User: The target is a DUF1572 domain-containing protein from an unclassified Sphingobacterium.

Target sequence: MEKCEFMASRFREVYLSGTWIANTNYQDQLQQINWQIASTQIADLNTIAAIVYHINYYLQGILEGLEDGQFTIQDKFSFDVPEIVEDREWQILVHVFLDNAEKFAQTIERFDESKLEETFFEERFGNYWRNIEGVIEHGYYHLGQIVLIRKLIAADH

Starting minibinder sequence: QEEEDSSSSSSNRELLLAGMALGIYDVSQSGDEKTLEKAMDLFKEYAEEINDDSLDDLLDDHFKKYGGFSYKTFKYMFKFMRIMEEEIDR

Predicted structure:
Amino acid sequence: MEKCEFMASRFREVYLSGTWIANTNYQDQLQQINWQIASTQIADLNTIAAIVYHINYYLQGILEGLEDGQFTIQDKFSFDVPEIVEDREWQILVHVFLDNAEKFAQTIERFDESKLEETFFEERFGNYWRNIEGVIEHGYYHLGQIVLIRKLIAADH
Amino acid sequence: QEEEDSSSSSSNRELLLAGMALGIYDVSQSGDEKTLEKAMDLFKEYAEEINDDSLDDLLDDHFKKYGGFSYKTFKYMFKFMRIMEEEIDR
Repeated sequence: MEKCEFMASRFREVYLSGTWIANTNYQDQLQQINWQIASTQIADLNTIAAIVYHINYYLQGILEGLEDGQFTIQDKFSFDVPEIVEDREWQILVHVFLDNAEKFAQTIERFDESKLEETFFEERFGNYWRNIEGVIEHGYYHLGQIVLIRKLIAADH
Repeated sequence: QEEEDSSSSSSNRELLLAGMALGIYDVSQSGDEKTLEKAMDLFKEYAEEINDDSLDDLLDDHFKKYGGFSYKTFKYMFKFMRIMEEEIDR
């Protein structure tokens, strides 16, 4: 299996179709969640909507870097998502997120393996391999947060 | 003798559980003890759900050693997550 095909399979595992590592993935979770659940705040946790917005920000930014040679990600440490006050806003965010995830997977599959160790724009961003791996790792980290929040909300109902 | 190179899969499961543990820590700071107890139970149940034979022993050993969400368990997981976030954000 080529490195890029293997990385794409791992990306699909966490974001789109996998059940091996987490028994779930982002698509599975987000398709079960309505806007009210996505906007529910448990204690001081980020909402599911805030987490999805945050991940999508990195998905889109790194995808633009991989496809278009544009990398404009700002250094962010907060989840300052616009308020979601109706289902349409949530469904648009989910659609954009899942569309970006599918595009990202396809872009990894087509990616030139000889470029994986090349610098991703500037040395401070590391190489292409590190950024793709970072998206996968970042995905698992926040998927755990979403799973916890969803289970807590479900247990209160 | 080829050993399974599972370091990547094991690291991903650790990140998944670390994300949950951080959420539980935030709940613990809220003073909502009912939610905290439920979150700790859900963590244990979920950690068991995601194991396979090779991961099962690792997670079970961790819970046996620290009794679930001991103070040491939280301290370890936060230290690990800070290291991982620094590696990811580079």

Advisor: All structures and binding effects discussed here are computational predictions, not experimental measurements.

User: How would you describe the impact of the binder substitution Y46Q on binding?

Advisor: Negative, the predictions say. Neither the starting design nor this helix 2 variant has a reliable placement on the target, so contacts cannot explain the result. The start remains the current lead.

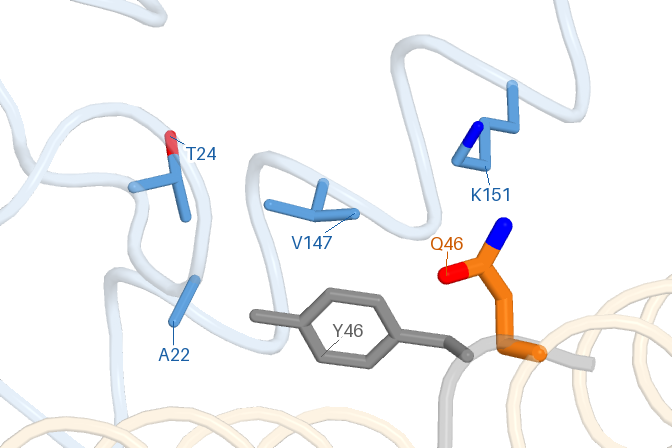
Y46Q near target A22, T24, V147 and K151, with the old side chain gray, the new one orange and target residues blue. Dashes in these pictures mark polar contacts in a single prediction; a bond that most other predictions lack is treated as absent in the text.

User: Can you tell me whether A39L improves or worsens binding?

Advisor: It is predicted to worsen it. With this larger side chain in helix 2, the binder's placement is still uncertain, leaving no dependable contacts to interpret. A39 stays.

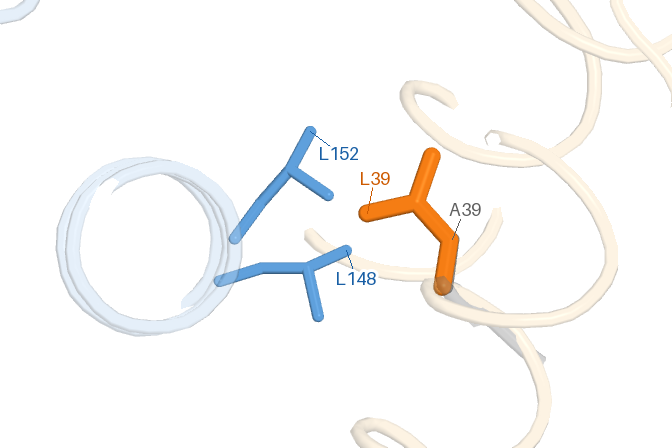
A39L with target L148 and L152.

User: Which binds more tightly, the L42V variant or the current lead?

Advisor: The variant, by a large predicted margin. The binder now docks convincingly, with V42 in helix 2 resting against target L148 and K151. Valine is shorter than leucine and may let the helix sit closer, though there is no reliable earlier pose to compare. This becomes the current lead.

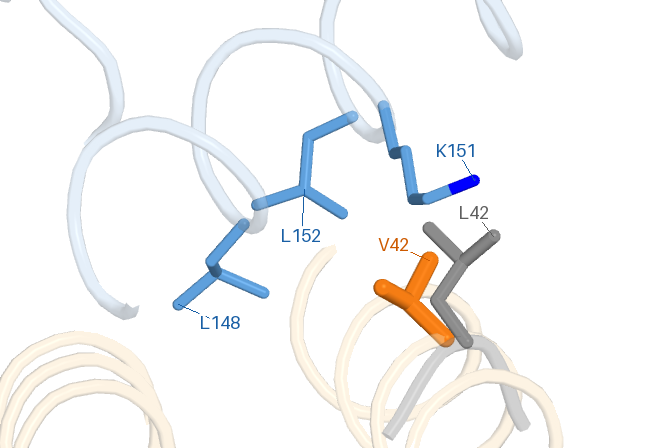
L42V with target L148, K151 and L152.

User: Is L16Y a gain-of-affinity substitution?

Advisor: No, computed affinity falls. L16 in helix 1 packs against target A22, L143 and G144. Tyrosine keeps those and reaches V147, but the binder shifts. Its Y46 gains a hydrogen bond to the backbone of target I21 while leaving V147, and its M20 and I50 lose target L148 and A22, respectively. The ring seems too bulky here, and L16 stays.

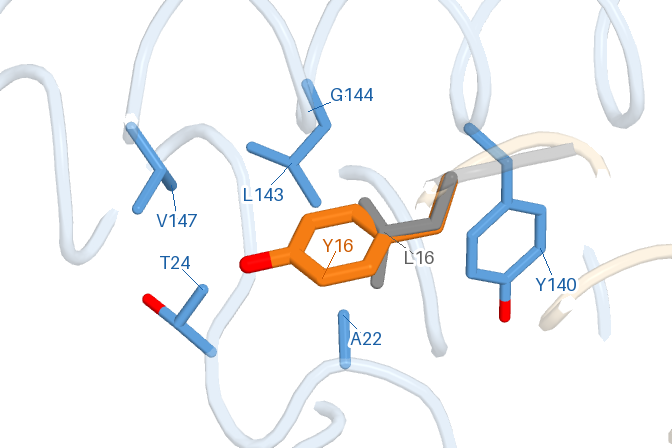
L16Y with target A22, T24, Y140, L143, G144 and V147.

User: Does binding rise after L22T?

Advisor: Yes, it is predicted to rise. L22 in helix 1 only packs against target Y141, whereas threonine both packs and hydrogen bonds with it. Binder I88 also gains contact with Y141. A small hydroxyl-bearing side chain plausibly suits a tyrosine, which offers both a ring and a polar group. L22T joins the current lead.

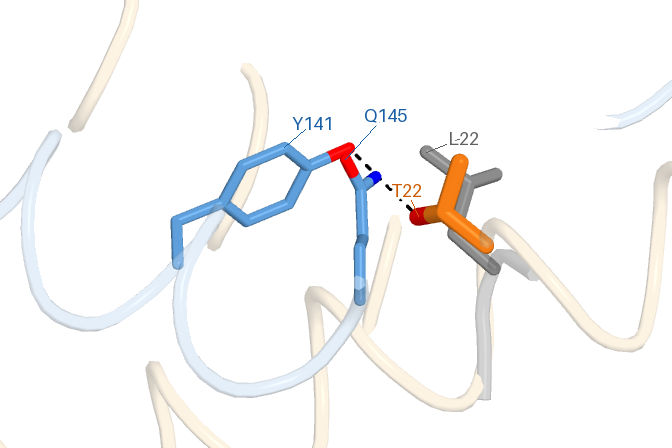
L22T with target Y141 and Q145.

User: With T22 in place, what is the impact of L16Y?

Advisor: Negative, most likely, going by the model. Leucine here contacts target A22, Y140 and L143; tyrosine gives up Y140 and adds G144 and V147. Binder M20, Y46 and I50 again lose their packing on target L148, V147 and A22, respectively, which suggests crowding. Leucine is kept.

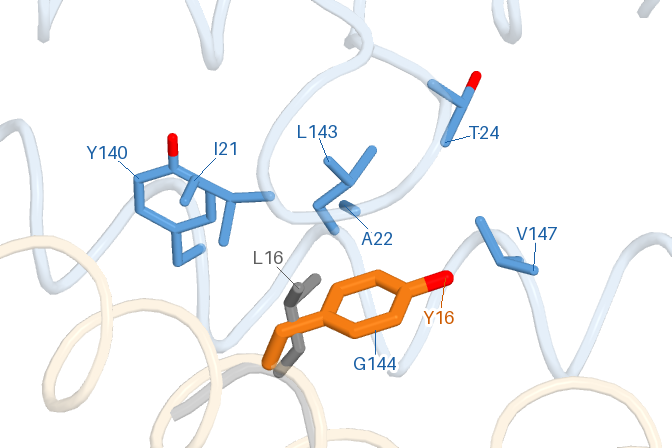
L16Y with target I21, A22, T24, Y140, L143, G144 and V147.

User: Does Q1L improve or worsen binding?

Advisor: Neither; the prediction looks neutral. Q1, in the binder's opening loop, lies against target W20, while leucine finds no lasting partner. That contact apparently matters little, and the current lead is unchanged.

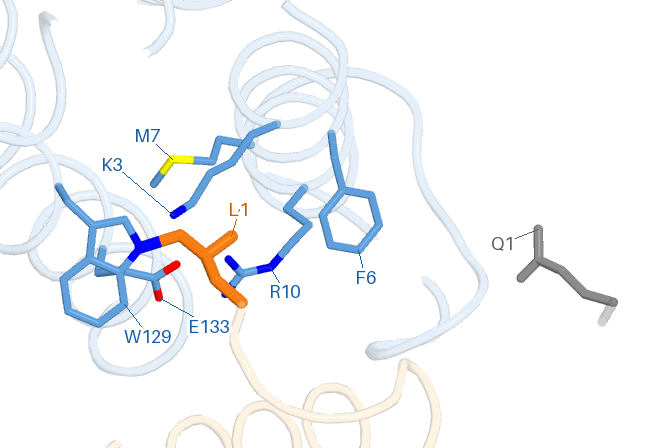
Q1L, with the old binder laid onto the new pose, and target K3, F6, M7, R10, W129 and E133.

User: Compare L15I+D26A with the current lead: which binds more tightly?

Advisor: The variant is expected to. Both positions are in helix 1. L15 packs against target E137, and isoleucine extends that to Y140 and Y141. D26 only grazes target L45, whereas alanine settles against it. Better nonpolar packing could explain the gain, but neither substitution can be credited alone. Both are carried forward.

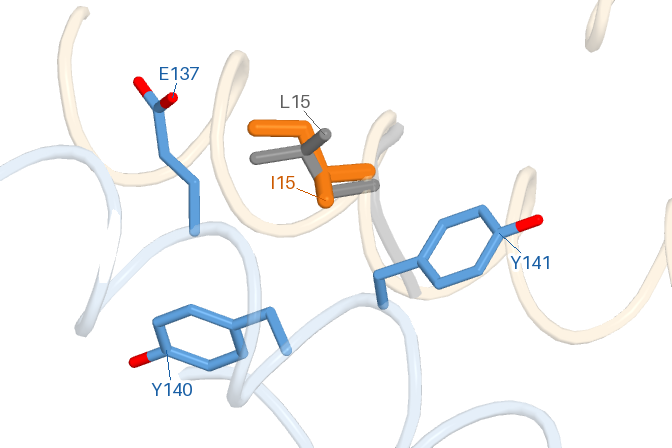
L15I with target E137, Y140 and Y141.

User: Is A26E a gain-of-affinity substitution?

Advisor: No, predicted affinity is about the same. Glutamate packs against target L45 as alanine does, probably through its methylene groups. A negative charge therefore seems tolerable here, which cautions against attributing the previous round's gain to removing one. A26 stays.

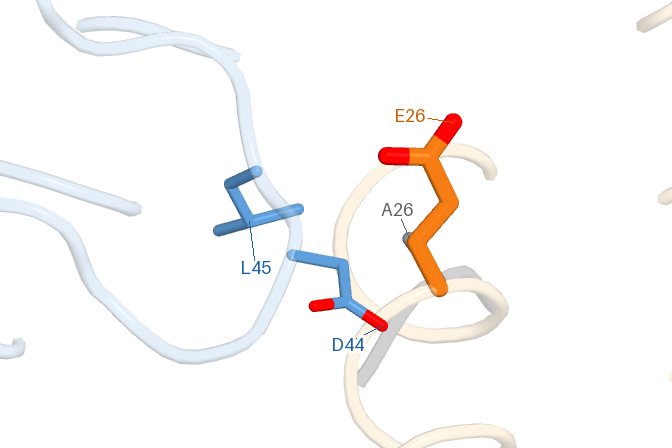
A26E with target D44 and L45.

User: Does binding rise after L16Y+Y66H?

Advisor: No, it falls in the predictions. Y16 keeps leucine's contacts with target A22, Y140, L143 and G144 and adds V147. However, the hydrogen bonds from binder S8 to target R10 and from binder Y46 to the target's A22 backbone disappear, as does I50's packing on A22. Position 66, in helix 3, has no stable target contact either way. Earlier rounds make L16Y the likelier cause, though this one cannot separate the two. Neither is kept.

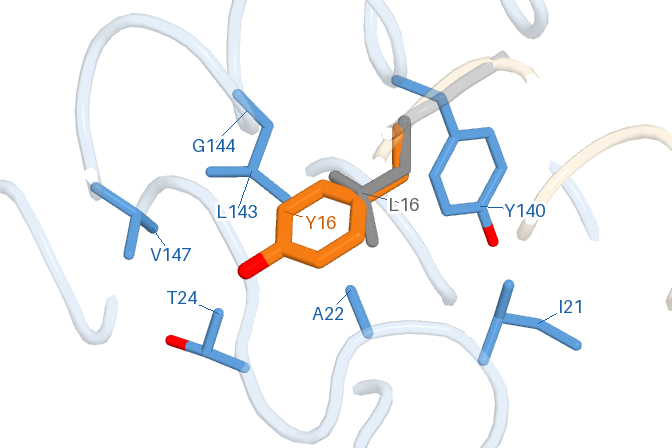
L16Y with target I21, A22, T24, Y140, L143, G144 and V147.

User: How would you describe the impact of K38R?

Advisor: Negligible, as modelled. K38 in helix 2 forms a salt bridge with target D156; arginine packs against target A155 instead. Either the exchange is even or neither contact contributes much. The current lead keeps K38.

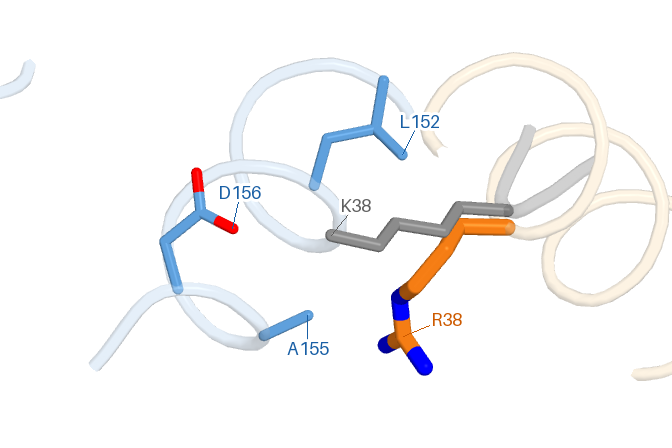
K38R with target L152, A155 and D156.

User: Can you tell me whether I50A improves or worsens binding?

Advisor: It worsens predicted binding. I50 in helix 2 rests on target A22, and alanine loses that contact. The binder shifts, with its K38 now touching target A155. Isoleucine's reach probably helps hold the helix against the target's loop, and it is retained.

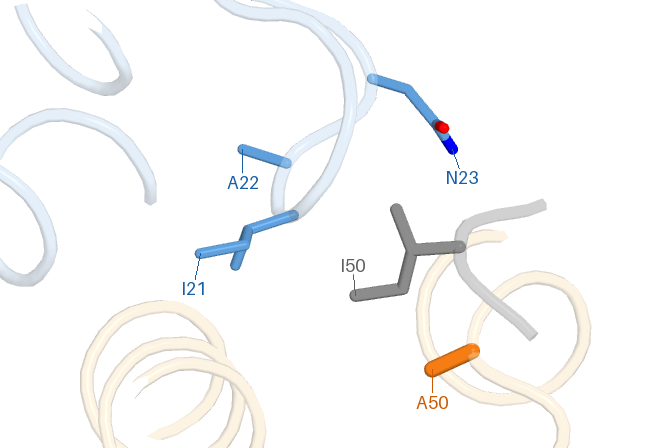
I50A with target I21, A22 and N23.

User: Which binds more tightly, N12S+R90K or the current lead?

Advisor: They look equivalent computationally. In helix 1, serine packs against target Y140 as N12 does. At the binder's tail, R90 only brushes target R130, and lysine has no persistent contact. Little changes at the interface, and neither substitution is adopted.

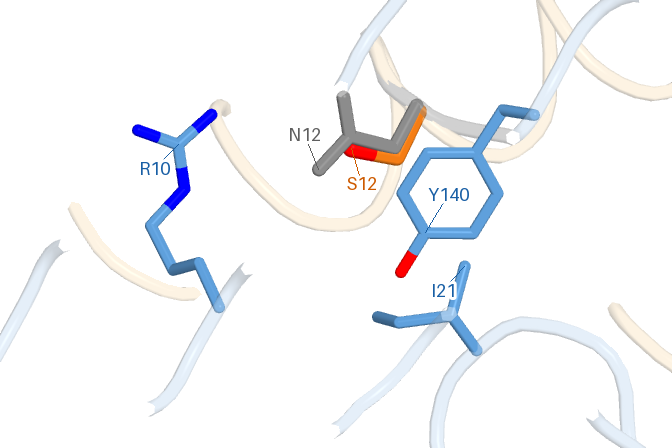
N12S with target R10, I21 and Y140.

User: Is D5S+M20I a gain in affinity?

Advisor: No, it reduces predicted affinity. Both lie in helix 1, where position 5 skims target F6 before and after. M20 spans target G144, V147 and L148, while isoleucine misses V147; binder I88 also picks up target H138. Losing methionine's long, flexible reach is a plausible cause, but it is not tested alone. The current lead stands.

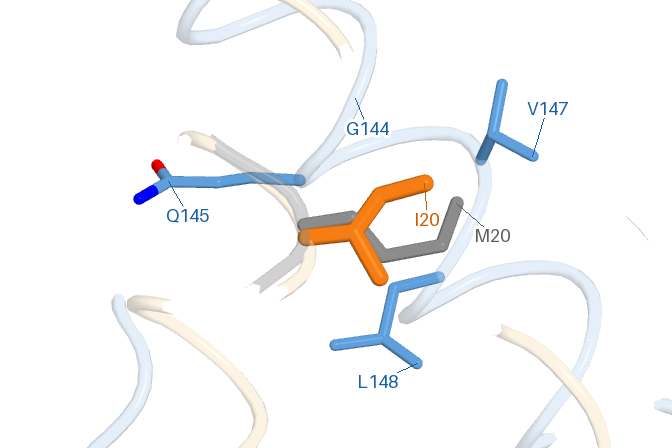
M20I with target G144, Q145, V147 and L148.

User: Does binding rise after H62Y?

Advisor: No, the prediction stays flat. Neither side chain at this helix 3 position engages the target steadily. Binder E4 gains contact with target F6, to no evident benefit, and H62 stays.

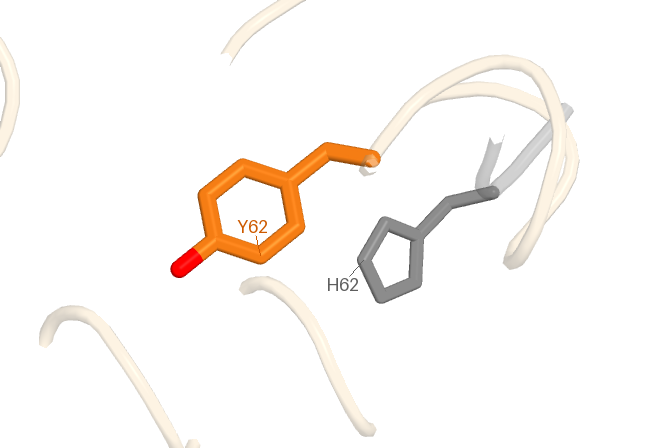
H62Y, with no target residue close enough to be drawn.

User: What is the impact of T35L on binding?

Advisor: Probably negligible, according to the predictions. T35 in helix 2 makes glancing contact with target I42 and L152, and leucine packs against both. The contacts do not explain why this fuller nonpolar fit brings no gain. T35 is retained.

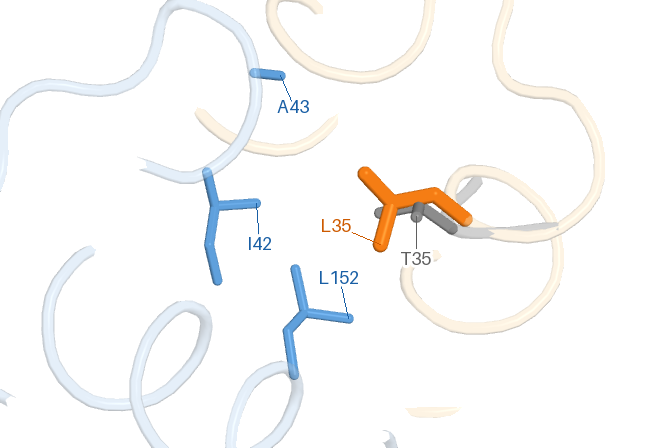
T35L with target I42, A43 and L152.

User: Which design is best overall?

Advisor: The one carrying L15I+L22T+D26A+L42V. It is predicted to bind far better than the start, with a confidently modelled interface.

Its sequence: QEEEDSSSSSSNREILLAGMATGIYAVSQSGDEKTLEKAMDVFKEYAEEINDDSLDDLLDDHFKKYGGFSYKTFKYMFKFMRIMEEEIDR

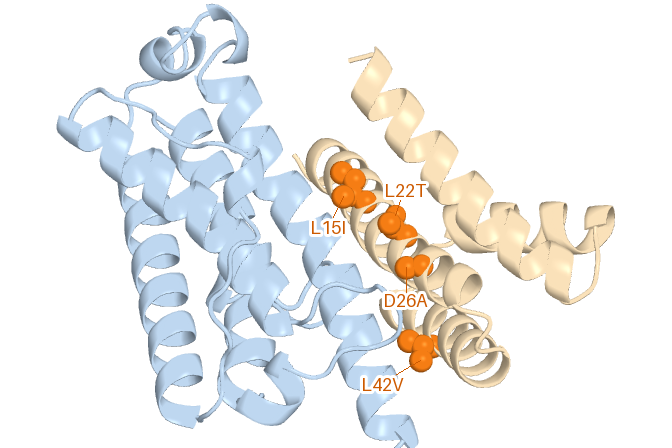
The final complex, with the target pale blue, the binder pale orange and side chains that differ from the start as orange spheres.

User: What does this target want from a binder?

Advisor: The predictions favor closely fitted nonpolar side chains on binder helices 1 and 2, covering the target's helical face from E137 to L152 and its loop around A22. The clearest preference is for a compact valine at binder position 42, against target L148 and K151. They also favor leucine at 16, isoleucine at 50 to reach target A22, and threonine at 22 to hydrogen bond with target Y141. Support for I15, A26 and M20 comes from paired substitutions and is less certain.

Polar contacts complete the modelled interface: binder S8, R13, Y46 and E49 hydrogen bond to target R10, the W20 backbone, the A22 backbone and N23, respectively. Binder K38 pairs with target D156, though that salt bridge appears replaceable. Binder E87 sits near the like-charged target E137, with an untested effect.

The predictions argue against tyrosine at binder position 16 and alanine at 50, and against Y46Q and A39L, although those two are judged only without a reliable pose. Extra contact is not enough by itself: a side chain seems to need a fit that leaves the rest of the interface in place.